User: How can a binder cover a patch of leucines, phenylalanines and alanines while also suiting the charged residues around it? That is the problem at this largely helical site on a bacterial PilT protein domain protein.

Target: MSEERLRFVVDASVGIKLFVDEPLSDRAHALFARLTEDPPAEFYVPDLFYIECANILLKYMRRFGRSLKDSQADLVDLNTLALKPVSTADLMQAALLLASEKNLTAYDACYAVLAQQLNIPLITADEPMAKAVDWAVWLGDFDWFLL

Starting minibinder: VDFREYSSALLARIVHNQFRYVMKRLGKSDEEIDELLDEFIAEMEERYGDDPDFTAEDFARELYKYLKRVAREIEAAQ

Here is the predicted structure of the unmutated complex.
Amino acid sequence: MSEERLRFVVDASVGIKLFVDEPLSDRAHALFARLTEDPPAEFYVPDLFYIECANILLKYMRRFGRSLKDSQADLVDLNTLALKPVSTADLMQAALLLASEKNLTAYDACYAVLAQQLNIPLITADEPMAKAVDWAVWLGDFDWFLL
Amino acid sequence: VDFREYSSALLARIVHNQFRYVMKRLGKSDEEIDELLDEFIAEMEERYGDDPDFTAEDFARELYKYLKRVAREIEAAQ
């Protein structure tokens, strides 16, 4: 059987689970462990992904007292992953259209249009997003265990 | 090279967490999992201890291969 390279768009709701112990963190780790496969999985993100992760860490700092030093170290770690960023300047026209059709923000629509243009799933830990977009898959619906 | 330090790299931590998750699903205790990981470390030191080109990314890839091998062996014994 042909071994196809796994290709997904991931959003910040999934990415942040690598650094914070939340529901579905085990599923996020299983997903990102696929970066060590041969051939490695490819994960695409709109470049705004990184600032969204920073903003989520800022919320953890404010609400749960997470330290700035730990949060900065998390962002350094995040940059060590071989993700494939795509400029939001290249996505913004399609994102605006999809957002208007699906009643999404343009920020959320960037992820969905990137996945649509690449013809790959969007993996999200946000159930409303997974329900709003047919090619979005909720992180909780997959068992990423491999053999 | 101290391979325990490679375990702190993000990709290695991701795979380490996946290893523990899978082994727990296969019925292994924390103590049994720690023993399996110690065996992995010993194997990496034996094979790559003198290899200056072996990286933390290589370590993470080897750990993922080890996970798949051990999981298949446990499932075959069940």
């Amino acid at each position: 059987m042909s071994e196809e390279r796994l290709r997904f768009v991931v959003d910040a709701s999934v990415g942040i689970k690598l650094f914070v112990d939340e529901p579905l963190s085990d599923r996020a780790h299983a997903l990102f462990a696929r970066l060590t496969e041969d051939p490695p999985a490819e994960f695409y993100v709109p470049d705004l992904f990184y600032i969204e992760c920073a903003n989520i860490l800022l919320k953890y700092m404010r609400r749960f007292g997470r330290s700035l030093k730990d949060s900065q170290a998390d962002l350094v770690d995040l940059n060590t992953l071989a993700l494939k960023p795509v400029s939001t300047a290249d996505l913004m026209q399609a994102a605006l259209l999809l957002a208007s059709e699906k009643n999404l923000t343009a920020y959320d629509a960037c992820y969905a249009v990137l996945a649509q243009q690449l013809n790959i799933p969007l993996i999200t830990a946000d159930e409303p997003m997974a329900k709003a977009v047919d090619w979005a898959v909720w992180l909780g619906d997959f068992d990423w265990f491999l053999l | 090279v101290d391979f325990r330090e490679y375990s702190s790299a993000l990709l290695a931590r991701i795979v380490h967490n996946q290893f523990r998750y899978v082994m727990k699903r296969l019925g292994k205790s924390d103590e049994e999992i720690d023993e399996l990981l110690d065996e992995f470390i010993a194997e990496m030191e034996e094979r790559y201890g003198d290899d200056p080109d072996f990286t933390a990314e290589d370590f993470a890839r080897e750990l993922y291969k080890y996970l798949k091998r051990v999981a298949r062996e446990i499932e075959a014994a069940q």

Reply: Nonpolar surfaces generally favor burial, while charges need water or a partner. Every structure and binding outcome here is computed, and none comes from an experiment.

Initially, binder helix 2 lays L10, L11, I14 and V15 against the patch. Binder R13 forms a salt bridge with target D77, and binder N17 hydrogen-bonds to target H29. Helix 4 adds R61 and Y64 beside target T36. Each candidate is made from, and compared with, the best design so far, called the incumbent.

User: What does the binder replacement V22I do?

Reply: It is predicted to leave binding about the same, so valine stays. Both side chains reach from helix 2 to target F145, and binder Y21 now meets that ring too. The extra methylene apparently adds little.

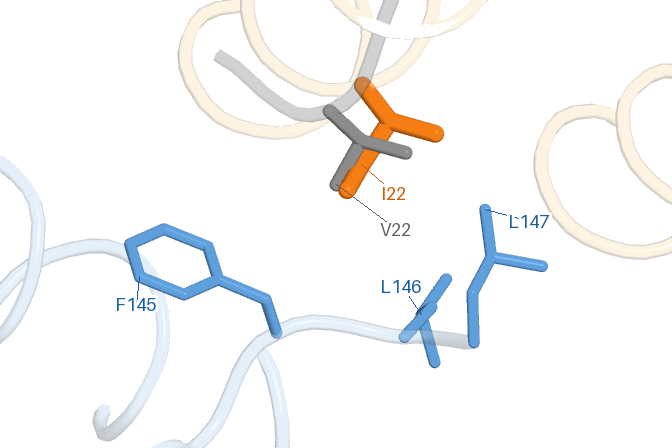
V22I is shown near target F145, L146 and L147, with the old side chain gray, the new one orange and target residues blue. In every panel, a dashed line is a polar contact in that particular model; some don't hold up in repeat predictions, and the text doesn't count them.

User: What about V15A with A60K?

Reply: This candidate is predicted to bind far more weakly and is dropped. In the incumbent, V15 on helix 2 rests against target T36, which A60 on helix 4 only grazes. The altered binder cannot be placed reliably, so its contacts are unknown. Lost nonpolar bulk or a long, charged lysine near T36 could be responsible.

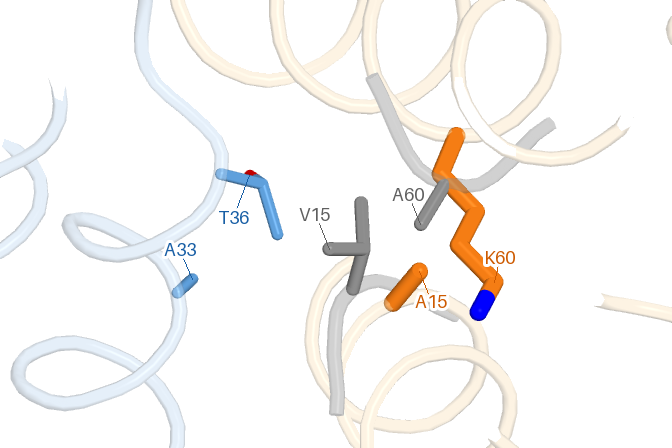
V15A and A60K appear with target A33 and T36.

User: How does E75L fare?

Reply: Predicted affinity holds steady, and the incumbent stands. Neither glutamate nor leucine at this helix 4 position keeps a lasting hold on the target, so the added nonpolar surface seems to have no partner.

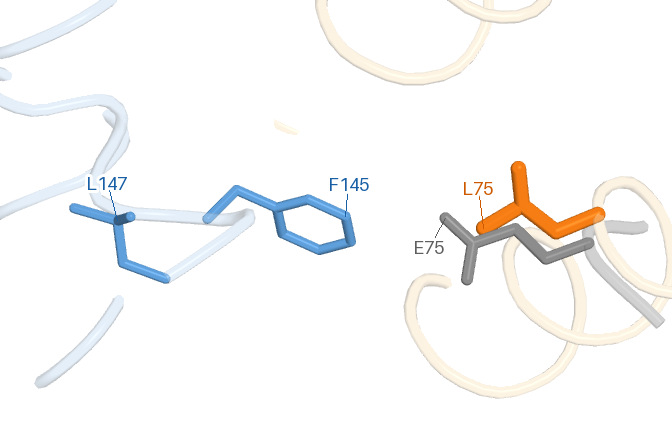
E75L is drawn with target F145 and L147.

User: And L10F?

Reply: It is predicted to boost binding and is carried forward. Leucine on helix 2 touches target F19, D77 and L81. Phenylalanine keeps those neighbors and also reaches target L18, suggesting that the larger ring fills this mostly hydrophobic spot more fully.

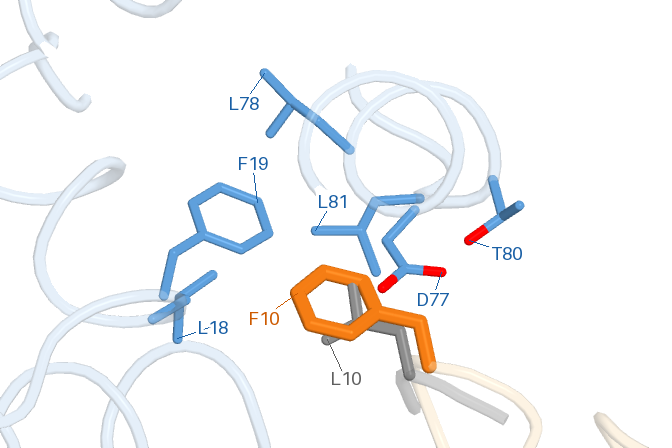
L10F is shown among target L18, F19, D77 and L81.

User: What happens with L26M and A60K?

Reply: The pair is expected to hurt and is not kept. Binder position 26, on helix 2, has no persistent target contact either way, and K60 skims target T36 as alanine does. Elsewhere, binder V15 loses target T36, binder Q18 trades target A33 for H29, and binder Y21 gains a hydrogen bond to target D21. Both candidates containing A60K suffer, which casts suspicion on the lysine without isolating it.

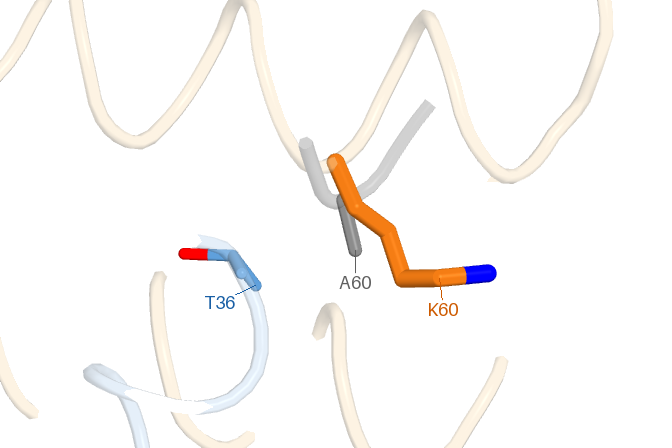
A60K appears beside target T36.

User: What comes of L11N with E75R?

Reply: Together they are expected to reduce affinity, so the incumbent remains. L11 on helix 2 lies against target L35 and T36, whereas asparagine merely brushes T36. Binder I14 also loses target L81. Binder position 75 only exchanges a faint touch on target L147 for faint ones on F145 and L146. Putting a polar amide in place of a hydrophobic contact seems the likelier cause.

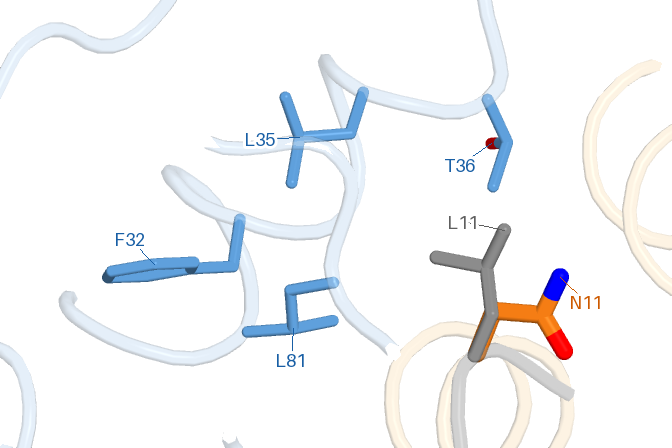
L11N is drawn with target F32, L35, T36 and L81.

User: What does Q18H do?

Reply: This candidate is predicted to bind more tightly and becomes the incumbent. Glutamine on helix 2 contacts target A30, A33 and F145, while histidine retains just the alanines. A flat ring may sit better over their small side chains than a flexible amide, though the contacts alone do not explain the gain.

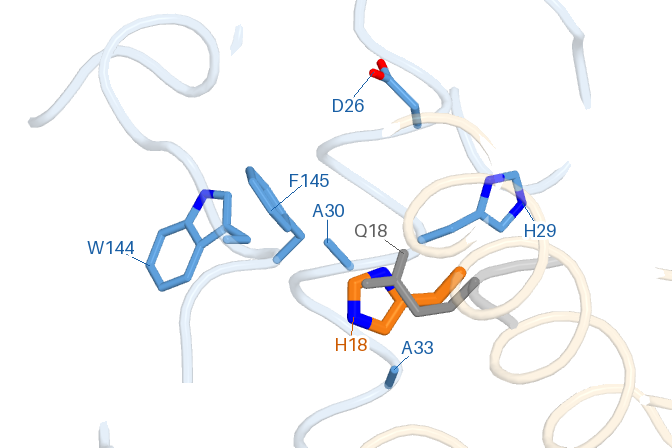
Q18H is shown near target H29, A30, A33 and F145.

User: And E75R by itself?

Reply: It is expected neither to help nor to hurt, and glutamate stays. Here E75 has no stable target partner, and arginine only grazes target F145. That tolerance of charge reversal points to L11N as the cause of the earlier loss, although the incumbent has since changed.

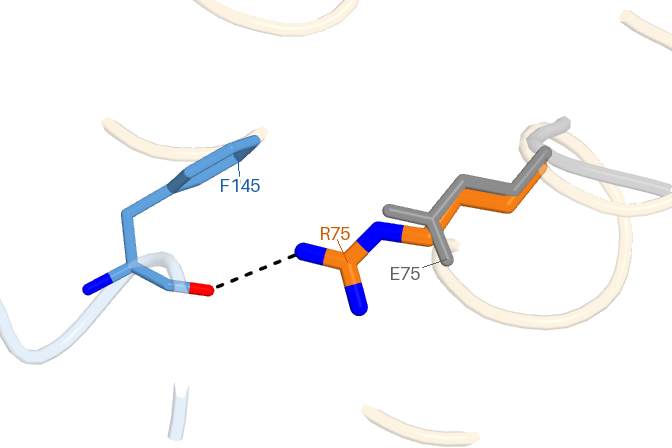
E75R appears with target F145.

User: How about Y21F?

Reply: Modelled binding is essentially unchanged, so tyrosine remains. Removing the hydroxyl from this helix 2 residue removes a hydrogen bond to target D26, but the ring still leans on that aspartate. The bond may be worth little because water competes for it.

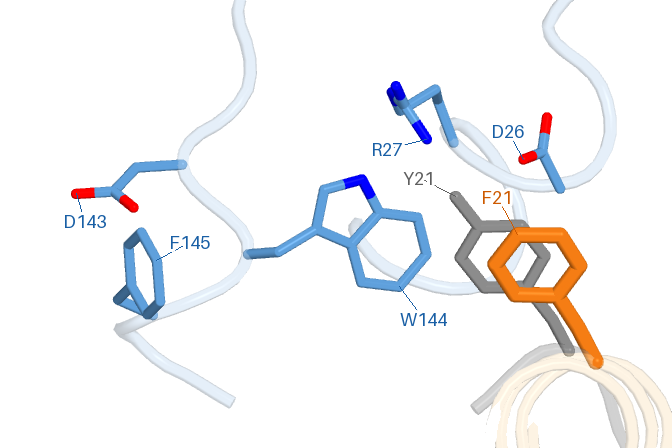
Y21F is drawn near target D26, R27 and F145.

User: What follows from R25E with E75R?

Reply: No real change in affinity is predicted, and neither replacement is kept. R25 on helix 2 forms a salt bridge with target D143 and lies along F145. Glutamate gives up both, while binder position 75 stays disengaged before and after. These contacts with the target's loop therefore look dispensable.

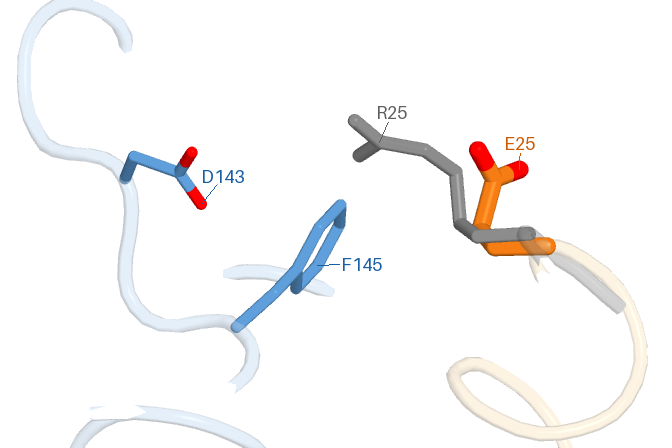
R25E is shown with target D143 and F145.

User: What about R4E with Y6L?

Reply: The pair is expected to enhance affinity, and both replacements enter the incumbent. They sit on helix 1, where neither the old nor the new residues consistently touch the target, so contacts offer no explanation. An effect on the binder's own fold or overall charge is possible, and neither replacement can be credited alone.

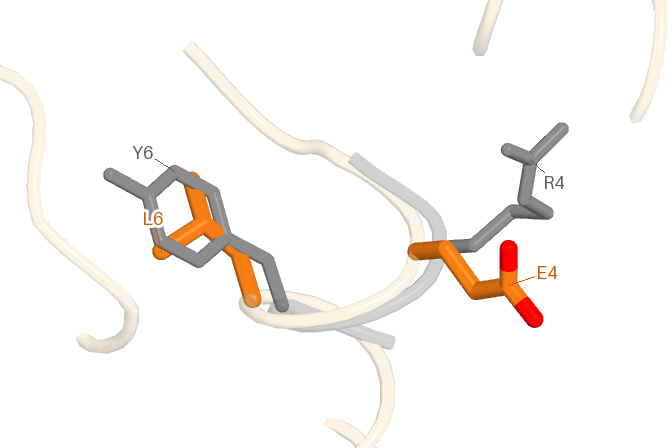
R4E and Y6L are shown with no target residue close enough to draw.

User: How does Y21M compare?

Reply: It is predicted to bind about as well, leaving the incumbent in place. Methionine rests against target D26 as tyrosine does, so an aromatic ring seems unnecessary here. Binder R25 loses its salt bridge to target D143, again without evident cost.

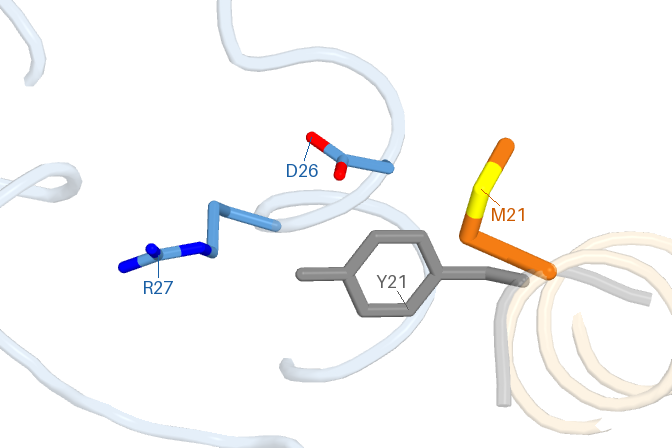
Y21M appears beside target D26 and R27.

User: And R61I?

Reply: Expected affinity stays level, and arginine is retained. Either residue reaches from helix 4 to target T36, suggesting that this contact relies on the side chain's hydrocarbon portion more than its charge.

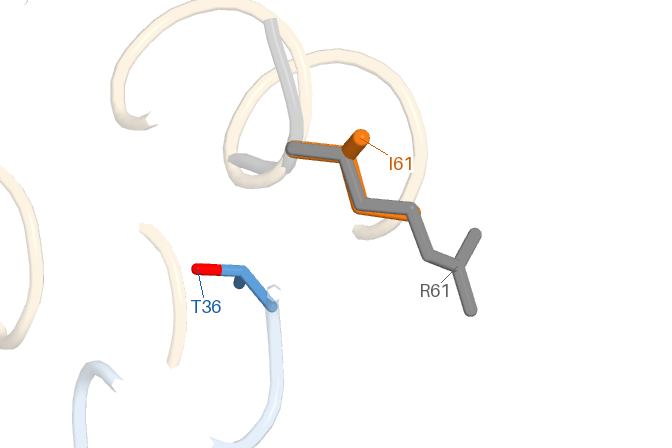
R61I is drawn with target T36.

User: What does F10L do?

Reply: The reversal makes little difference to predicted binding, so F10 stays. Leucine keeps target F19, D77 and L81 but loses L18, and binder Y64 loses target A33. Phenylalanine's earlier advantage may depend on the rest of the binder, but the contacts do not settle the discrepancy.

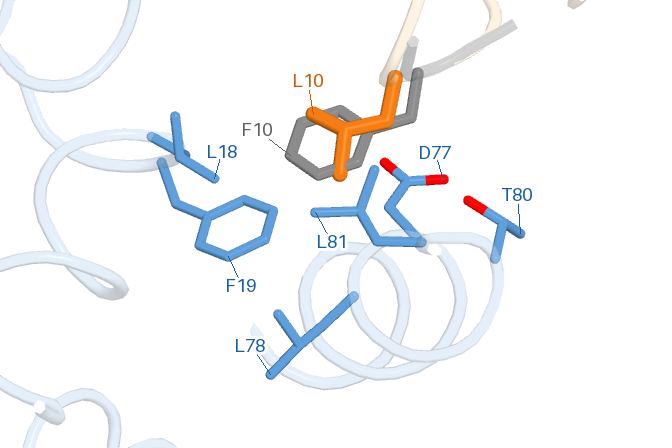
F10L is shown among target L18, F19, D77 and L81.

User: What happens with R13G and H18R?

Reply: They are predicted to diminish binding greatly and are discarded. Glycine removes the salt bridge from binder position 13 to target D77 and may loosen helix 2. Binder R18 still covers target A30 and A33, but brings a charge to that nonpolar surface. Meanwhile, binder I14 loses target L81, and binder Y21 gains a hydrogen bond to target D26. Binder R25 loses both its bridge to target D143 and its proximity to the like-charged target R27. Losing R13 is a plausible cause, but H18R may share the blame.

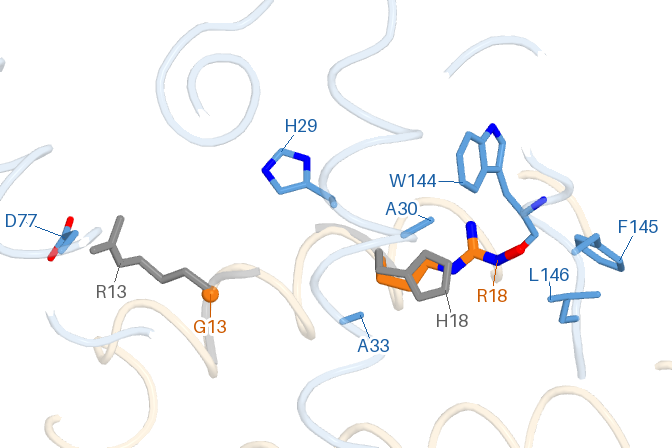
H18R and R13G appear with target H29, A30, A33 and D77.

User: How about R25Y with A71F?

Reply: Computed binding is much the same, so the incumbent holds. Tyrosine keeps target F145 while shedding both the attraction to target D143 and the possible repulsion from R27. On helix 4, F71 settles against target L146, which alanine hardly reaches. Binder F10 gains target L78, and binder H18 gains target H29 and F145. However, binder I14 loses target A33, and binder Y64 loses hydrogen bonds to target R34 and E37. The gains and losses may cancel.

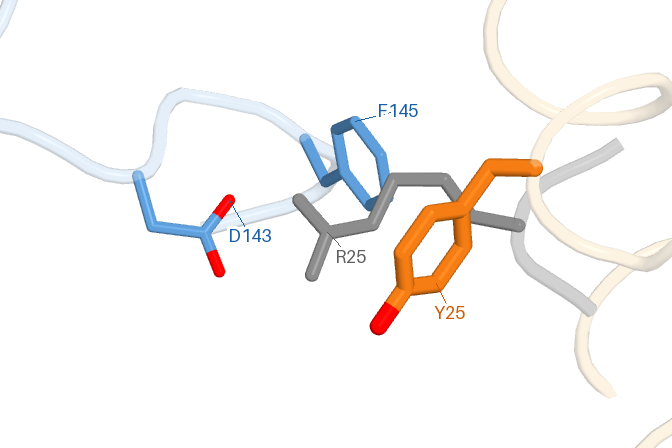
R25Y is drawn with target D143 and F145.

User: Which design comes out best, and what does this target want from a binder?

Reply: The best carries R4E, Y6L, L10F and Q18H, and is predicted to bind far more tightly than the start, with a confidently modelled interface.

Final design: VDFEELSSAFLARIVHNHFRYVMKRLGKSDEEIDELLDEFIAEMEERYGDDPDFTAEDFARELYKYLKRVAREIEAAQ

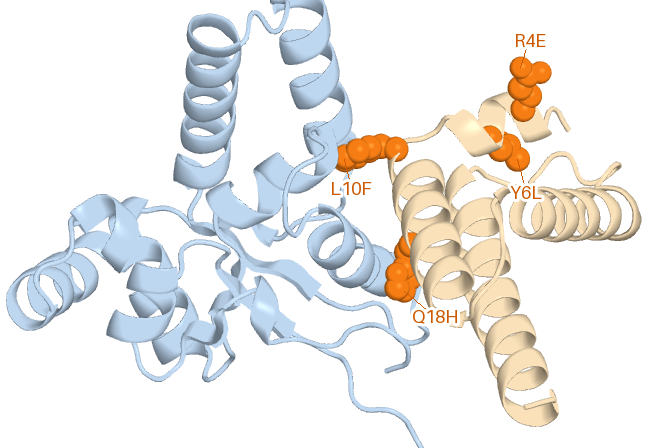
The whole final complex shows the target in pale blue and the binder in pale orange, with the side chains of R4E, Y6L, L10F and Q18H as orange spheres.

The predictions favor a hydrophobic face on binder helix 2. Position 10 suits a large nonpolar residue against target F19 and L81, with phenylalanine matching or beating leucine. Binder L11 covers target L35 and T36, binder V15 meets target A33 and T36, and binder I14, never varied, spans target L18, H29, F32, A33 and L81.

Around that face, they favor histidine at binder position 18, over target A30 and A33, and keeping binder R13 opposite target D77. Binder N17 hydrogen-bonds to target H29, and binder Y64 to target R34 and E37, though neither is tested by replacement. Away from the interface, binder E4 and L6 are favored as a pair.

Binder positions 21, 22, 25, 61, 71 and 75 tolerate the replacements tried without predicted gain. The changes to avoid are a polar residue at 11, a smaller one at 15, lysine at 60, and glycine at 13 with arginine at 18, bearing in mind that each warning comes from paired replacements.